# Substitutions in a minibinder against a halobacterial ferredoxin subunit

The target is the ferredoxin subunit of a nitrite reductase or ring-hydroxylating dioxygenase from Halobacteria.

Target sequence: MTERYAIADVDEFDGDGSRVISEVEGQEIAVFRHEGEYYALANFCIHQAGPLCEGALSGSISTDEDGWDWVYDDEERYIVCPWHGWMFDIETGRSPKDERYAVPTYDAVVENGTVYAVR

Starting binder: SKHRPPAKVKGTAKPGEKENLTISIEITDKNGDTISLSLNASPDNLDEIRKKLEELAKQFGIPDHLEAESVEDIEWFVKVVMALIIEKLKRQ

All structures and binding effects here are computed predictions that experiments would have to confirm.

## 1. Pro63Gln

The starting binder is our first reference, and its loop residue Pro63 rests against target Pro82. Glutamine is predicted to be tolerated, without benefit. It finds no lasting partner, so the proline contact seems dispensable. The reference stays.

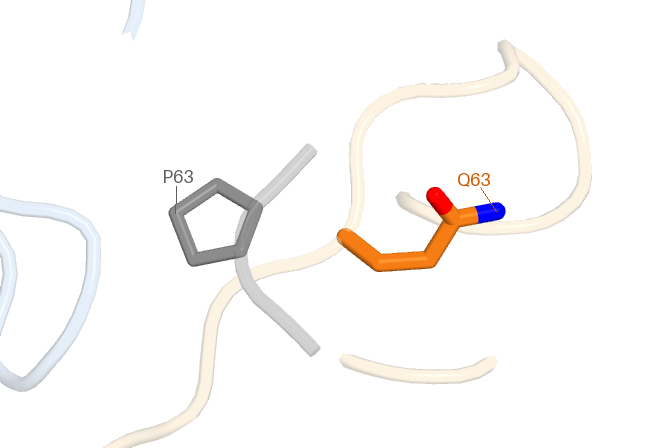
Pro63Gln, with the old binder superposed on the new pose, the old side chain gray and the new orange; target residues, otherwise blue, are too distant to appear. Only one of the repeated predictions is pictured each time, with dashes for its possible hydrogen bonds; only those that persist from model to model count as bonds in the text.

## 2. Arg4Ile/Asp64Ile

Both positions lie in binder loops: Arg4 has no consistent target contact, and Asp64 grazes target Pro82. The modelled interface improves, and this mutant becomes the reference. Ile64 settles against Pro82, while binder His65 gains backbone hydrogen bonds to target Pro82 and His84. A nonpolar side chain plausibly suits the proline ring better, though Ile4, which remains unengaged, could contribute indirectly.

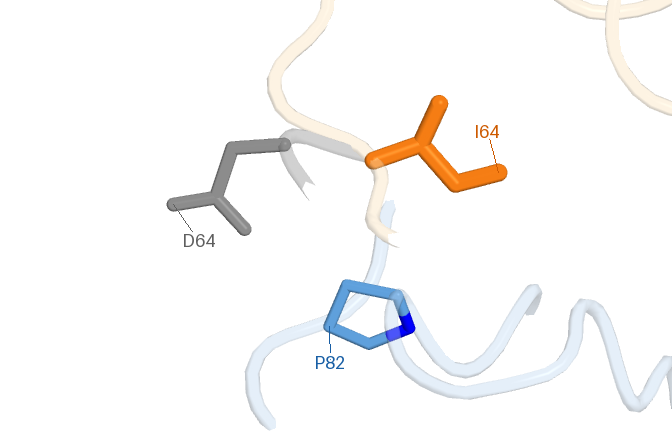
Asp64Ile beside target Pro82, with the old binder superposed on the new pose.

## 3. Pro6Arg/Lys14Ile

Binder loop residue Pro6 has no regular partner, while Lys14, in strand 1, lies against target Trp68. The modelled interface is about as good as before, and neither substitution is kept. Arg6 engages nothing, Ile14 only brushes Trp68, and binder Ala13 and Pro15 lose their hold on it. A new contact between binder Ala83 and target Ile61 may compensate.

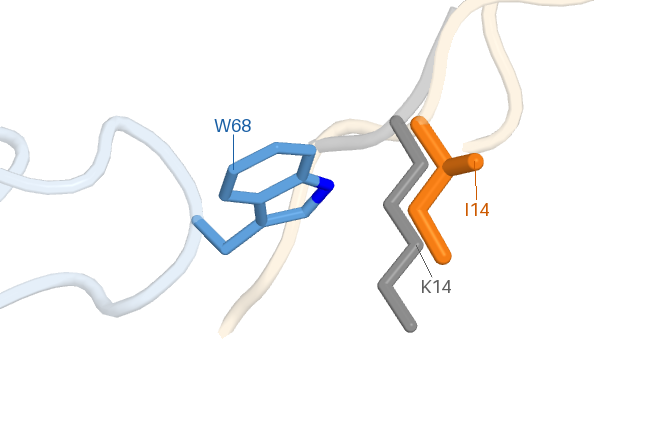
Lys14Ile beside target Trp68.

## 4. Ala13Leu

In binder strand 1, Ala13 pairs its backbone with target Trp68 and touches target Trp70. The mutant is expected to be a weaker binder. Leucine still reaches Trp70, but the backbone hydrogen bond disappears, as does the one from binder Gly11 to Trp70. The extra bulk probably pries the paired backbones apart.

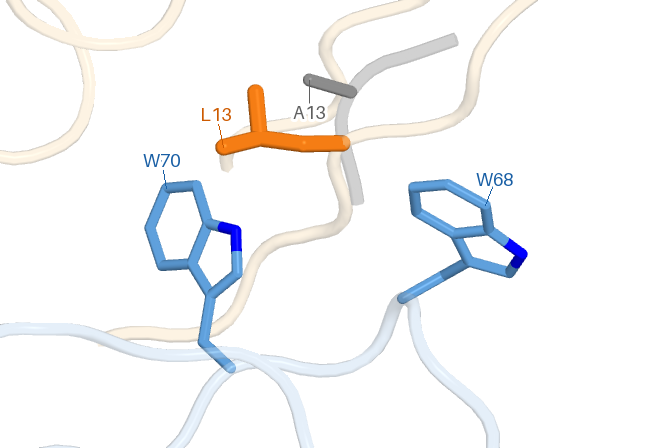
Ala13Leu with target Trp68 and Trp70.

## 5. Gly11Tyr

Gly11, on the same binder strand, hydrogen-bonds to the backbone of target Trp70. With tyrosine, the modelled interface deteriorates. The new residue meets Trp70, but backbone pairing with both Trp70 and Trp68 is lost, suggesting that close approach matters more here than added aromatic surface.

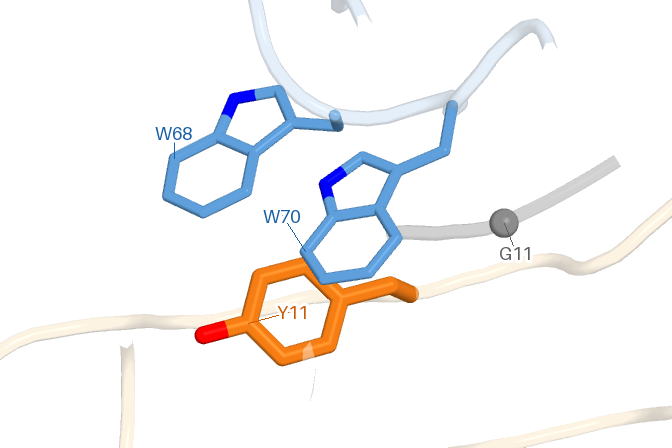
Gly11Tyr with target Trp68 and Trp70.

## 6. Leu84Ala

Leu84, in binder helix 2, contacts target Val80. Trimming it is predicted to be tolerated, and the reference is unchanged. Alanine skims target Ala56, Leu57 and Ser58, while the binder's own Val80 now meets target Val80, perhaps standing in for the leucine.

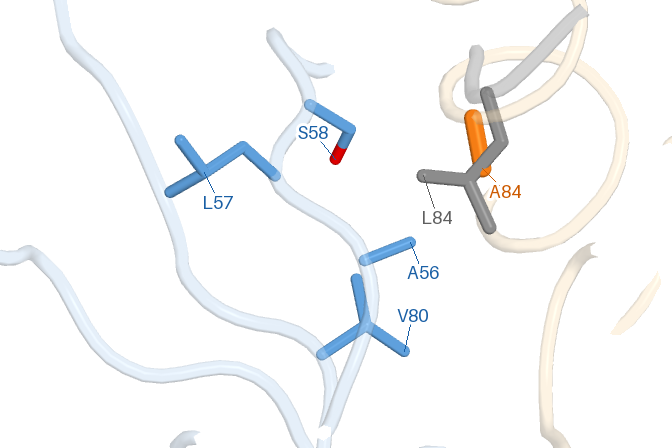
Leu84Ala with target Ala56, Leu57, Ser58 and Val80.

## 7. Arg91Gln

Near the end of binder helix 2, Arg91 has no persistent target contact in the reference. Predicted binding is essentially unchanged, so arginine stays. Glutamine is equally unengaged, which probably explains the indifference.

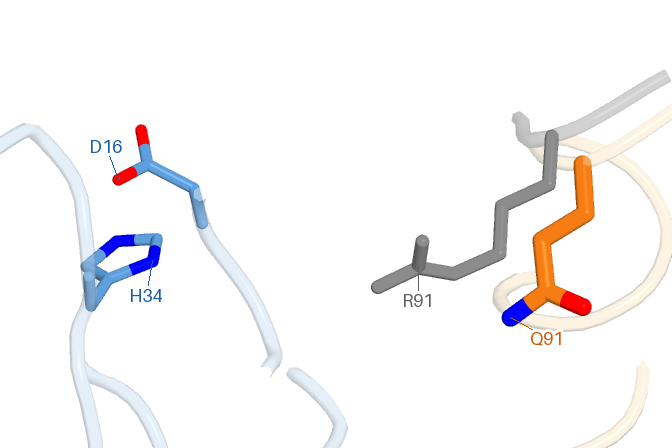
Arg91Gln with target Asp16 and His34.

## 8. Asp73Ala/Val78Arg

In binder helix 2, Asp73 forms a salt bridge with target Lys97, and Val78 leans on target Trp70. The pair is predicted to be severely damaging. The binder can no longer be placed reliably, so its contacts cannot be read. Losing the salt bridge, forcing a long charged side chain against Trp70, or both could be responsible.

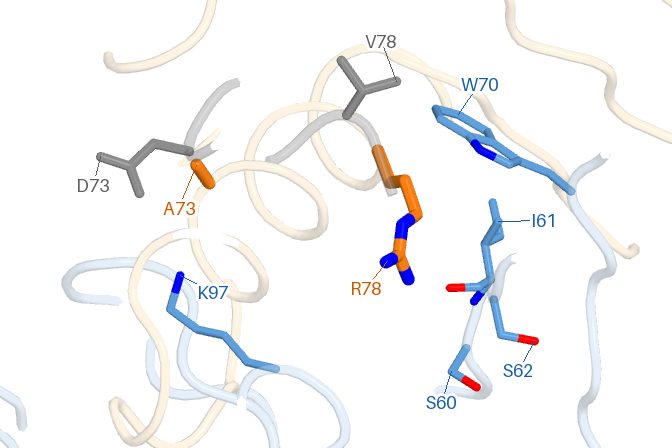
Asp73Ala/Val78Arg superposed on the earlier pose, with target Ser60, Ile61, Ser62, Trp70 and Lys97.

## 9. Ala13Met/Glu87Arg

Binder Ala13 bonds to the backbone of target Trp68 and touches Trp70; Glu87, in helix 2, lies against target Ser58. A weaker binder is expected. Arg87 hydrogen-bonds to the backbone of target Leu57 and, along with binder Arg91, forms salt bridges to target Glu76. Yet strand 1 loses its backbone pairing, as with Ala13Leu. That makes methionine's bulk the likelier culprit, although neither substitution is tested alone.

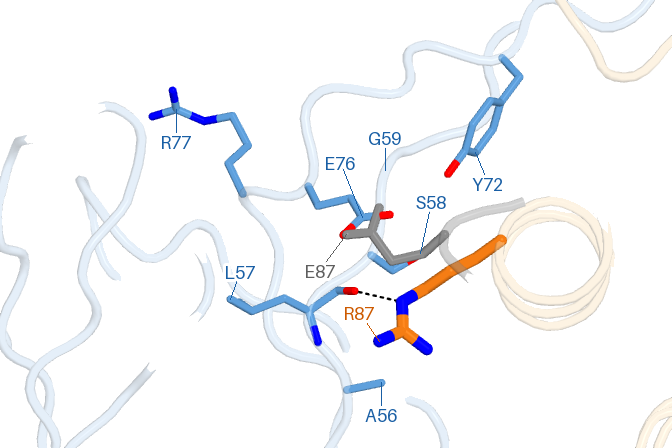
Glu87Arg with target Leu57, Ser58, Glu76 and their neighbours.

## 10. Trp76Asp/Ile86Met

From binder helix 2, Trp76 covers target Met87, Pro96 and Lys97 and hydrogen-bonds to the Gly85 backbone, while Ile86 contacts target Tyr72. The modelled interface deteriorates. Met86 preserves the tyrosine contact, but Asp76 offers only a salt bridge to Lys97. The missing indole surface is the probable cost, though a share from Met86 cannot be excluded.

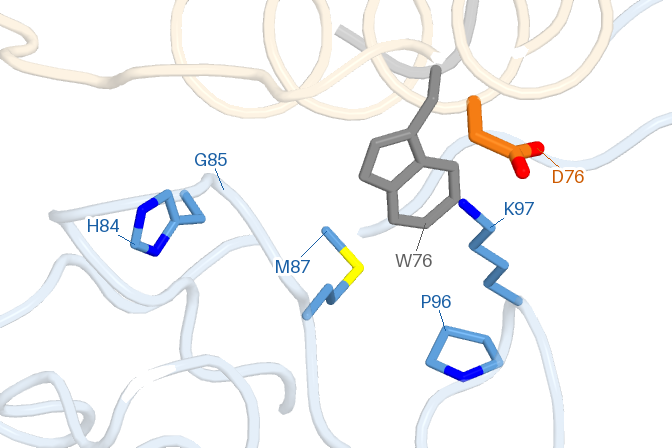
Trp76Asp with target His84, Gly85, Met87, Pro96 and Lys97.

## 11. Val78Tyr

Binder Val78 sits against target Trp70 from helix 2. Tyrosine here is predicted to be damaging. It makes only glancing contact with Trp70, and binder Val9, Gly11 and Thr12 lose their interactions with the target. The ring seems too large for this space and may displace the target from strand 1.

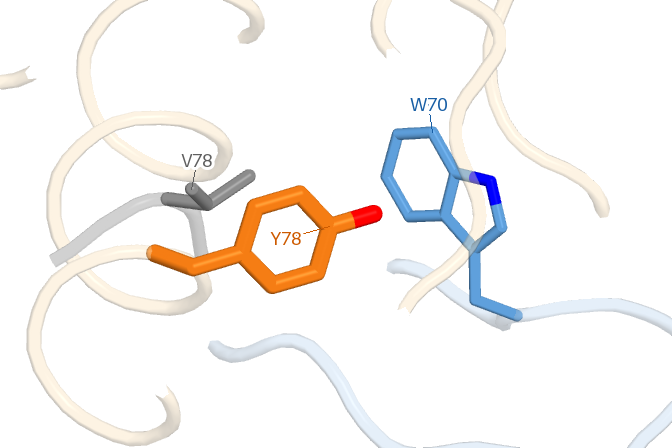
Val78Tyr beside target Trp70.

## 12. Ala83Trp

Ala83, in binder helix 2, lightly touches the target stretch from Ser58 to Ile61. This mutant is expected to be a far weaker binder. No dependable binding arrangement emerges, presumably because an indole cannot fit between the helix and that stretch.

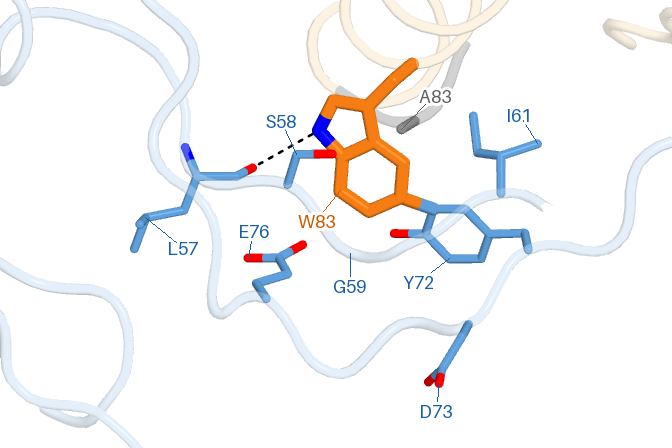
Ala83Trp amid target residues including Ser58, Gly59, Ile61 and Tyr72.

## 13. Ala83Val

The same binder alanine, loosely facing target Ser58 to Ile61, now becomes valine. The substitution is predicted to be advantageous and joins the reference. Val83 fits against that whole stretch and target Tyr72, and binder Glu75 gains hydrogen bonds to target Thr63 and Trp70. This looks like a small hollow that alanine underfills and tryptophan overwhelms.

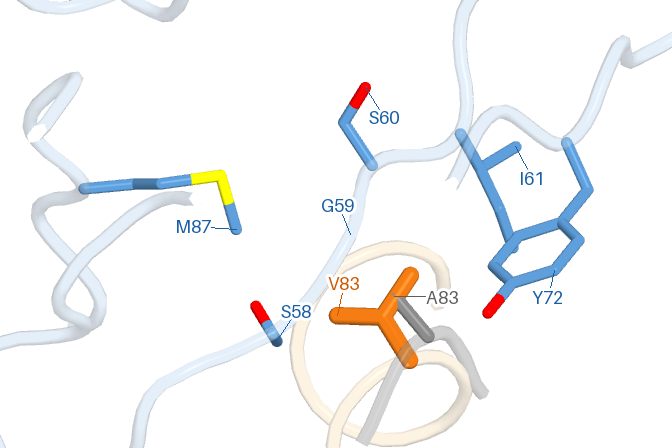
Ala83Val with target Ser58 to Ile61, Tyr72 and Met87.

## 14. Lys14Ile/Lys90Ser

Binder Lys14 lies along target Trp68. Lys90, in helix 2, hydrogen-bonds to target Tyr72 and pairs with target Asp74, but sits near the target's positive Arg77. The substitutions are predicted to be tolerated and are not carried forward. Ile14 keeps the Trp68 contact, whereas Ser90 lets go of the target. Relief of charge repulsion may offset the lost polar bonds.

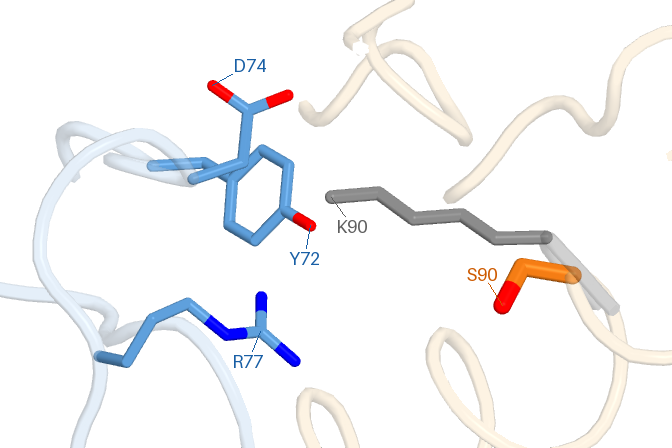
Lys90Ser with target Tyr72, Asp74 and Arg77.

## 15. Ser36Glu

Ser36, in binder strand 3, makes no sustained contact with the target. The modelled interface improves, giving a new reference. Glu36 has no target partner either. Elsewhere, binder Ile64 shifts from target Pro82 to His84 and Gly85, binder His65 loses its backbone bonds to Pro82 and His84, and binder Pro6 meets target Asp74. These changes do not clearly explain the gain.

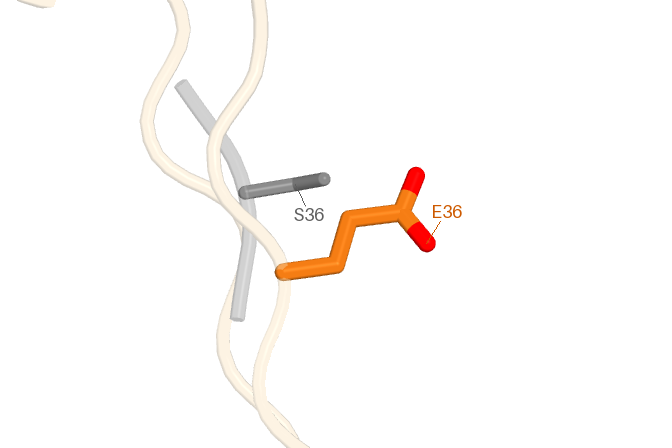
Ser36Glu, with no target residue near enough to draw.

## 16. Ile25Ser

Ile25, in binder strand 2, abuts target Trp70. With serine, the modelled interface deteriorates sharply. Ser25 still touches Trp70, while binder Pro6 and Ile64 lose contacts and hydrogen bonds to target His84 and Gly85 return. The contacts hardly account for so large an effect; a small polar residue may undermine the hydrophobic seat for Trp70, or the binder's own core.

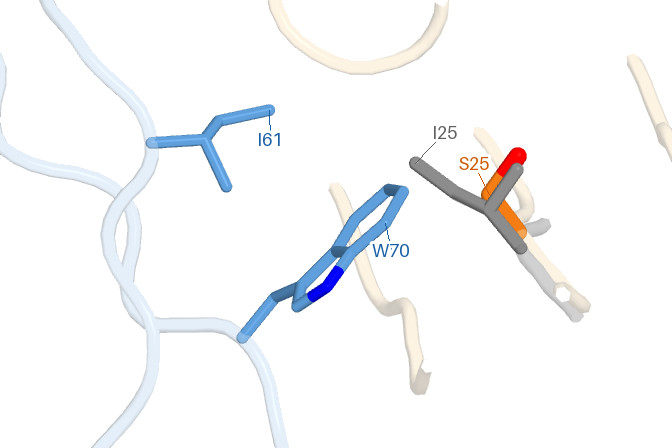
Ile25Ser with target Ile61 and Trp70.

## What this target wants from a binder

The best design is mutant 15, carrying Arg4Ile/Ser36Glu/Asp64Ile/Ala83Val, and it is expected to be a much stronger binder than the start.

Final sequence: SKHIPPAKVKGTAKPGEKENLTISIEITDKNGDTIELSLNASPDNLDEIRKKLEELAKQFGIPIHLEAESVEDIEWFVKVVMVLIIEKLKRQ

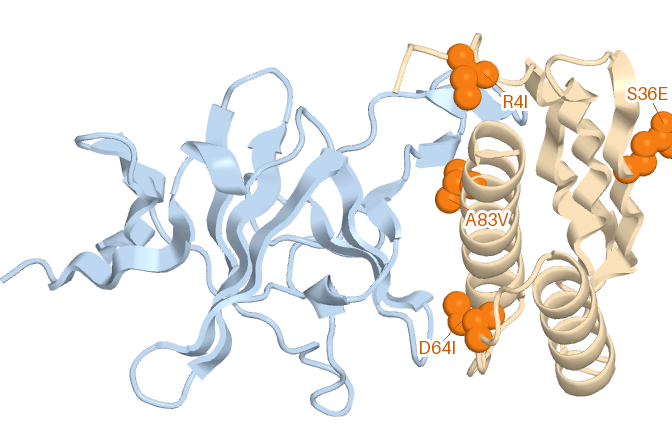
The final complex, with the target pale blue, the binder pale orange and side chains that differ from the start as orange spheres.

The predictions favor a binder built around target Trp68 and Trp70. Small residues, Gly11 and Ala13, let binder strand 1 pair with their backbone, while the binder's aliphatic Ile25 and Val78 cradle Trp70. Along helix 2, they favor valine at 83, facing target Ser58 to Ile61. They also support keeping binder Trp76 over target Met87 and Pro96, and binder Asp73 opposite target Lys97, though that evidence comes from double mutants. The same caution applies to isoleucine at binder positions 4 and 64, and the benefit of Glu36 remains unexplained.

Binder positions 14, 63, 84, 90 and 91 appear forgiving of the substitutions tried. What the models disfavor is added bulk at 11, 13 or 78, a large aromatic at 83, and a small polar residue at 25. In these predictions, new side-chain contacts do not make up for losing the backbone pairing with target Trp70.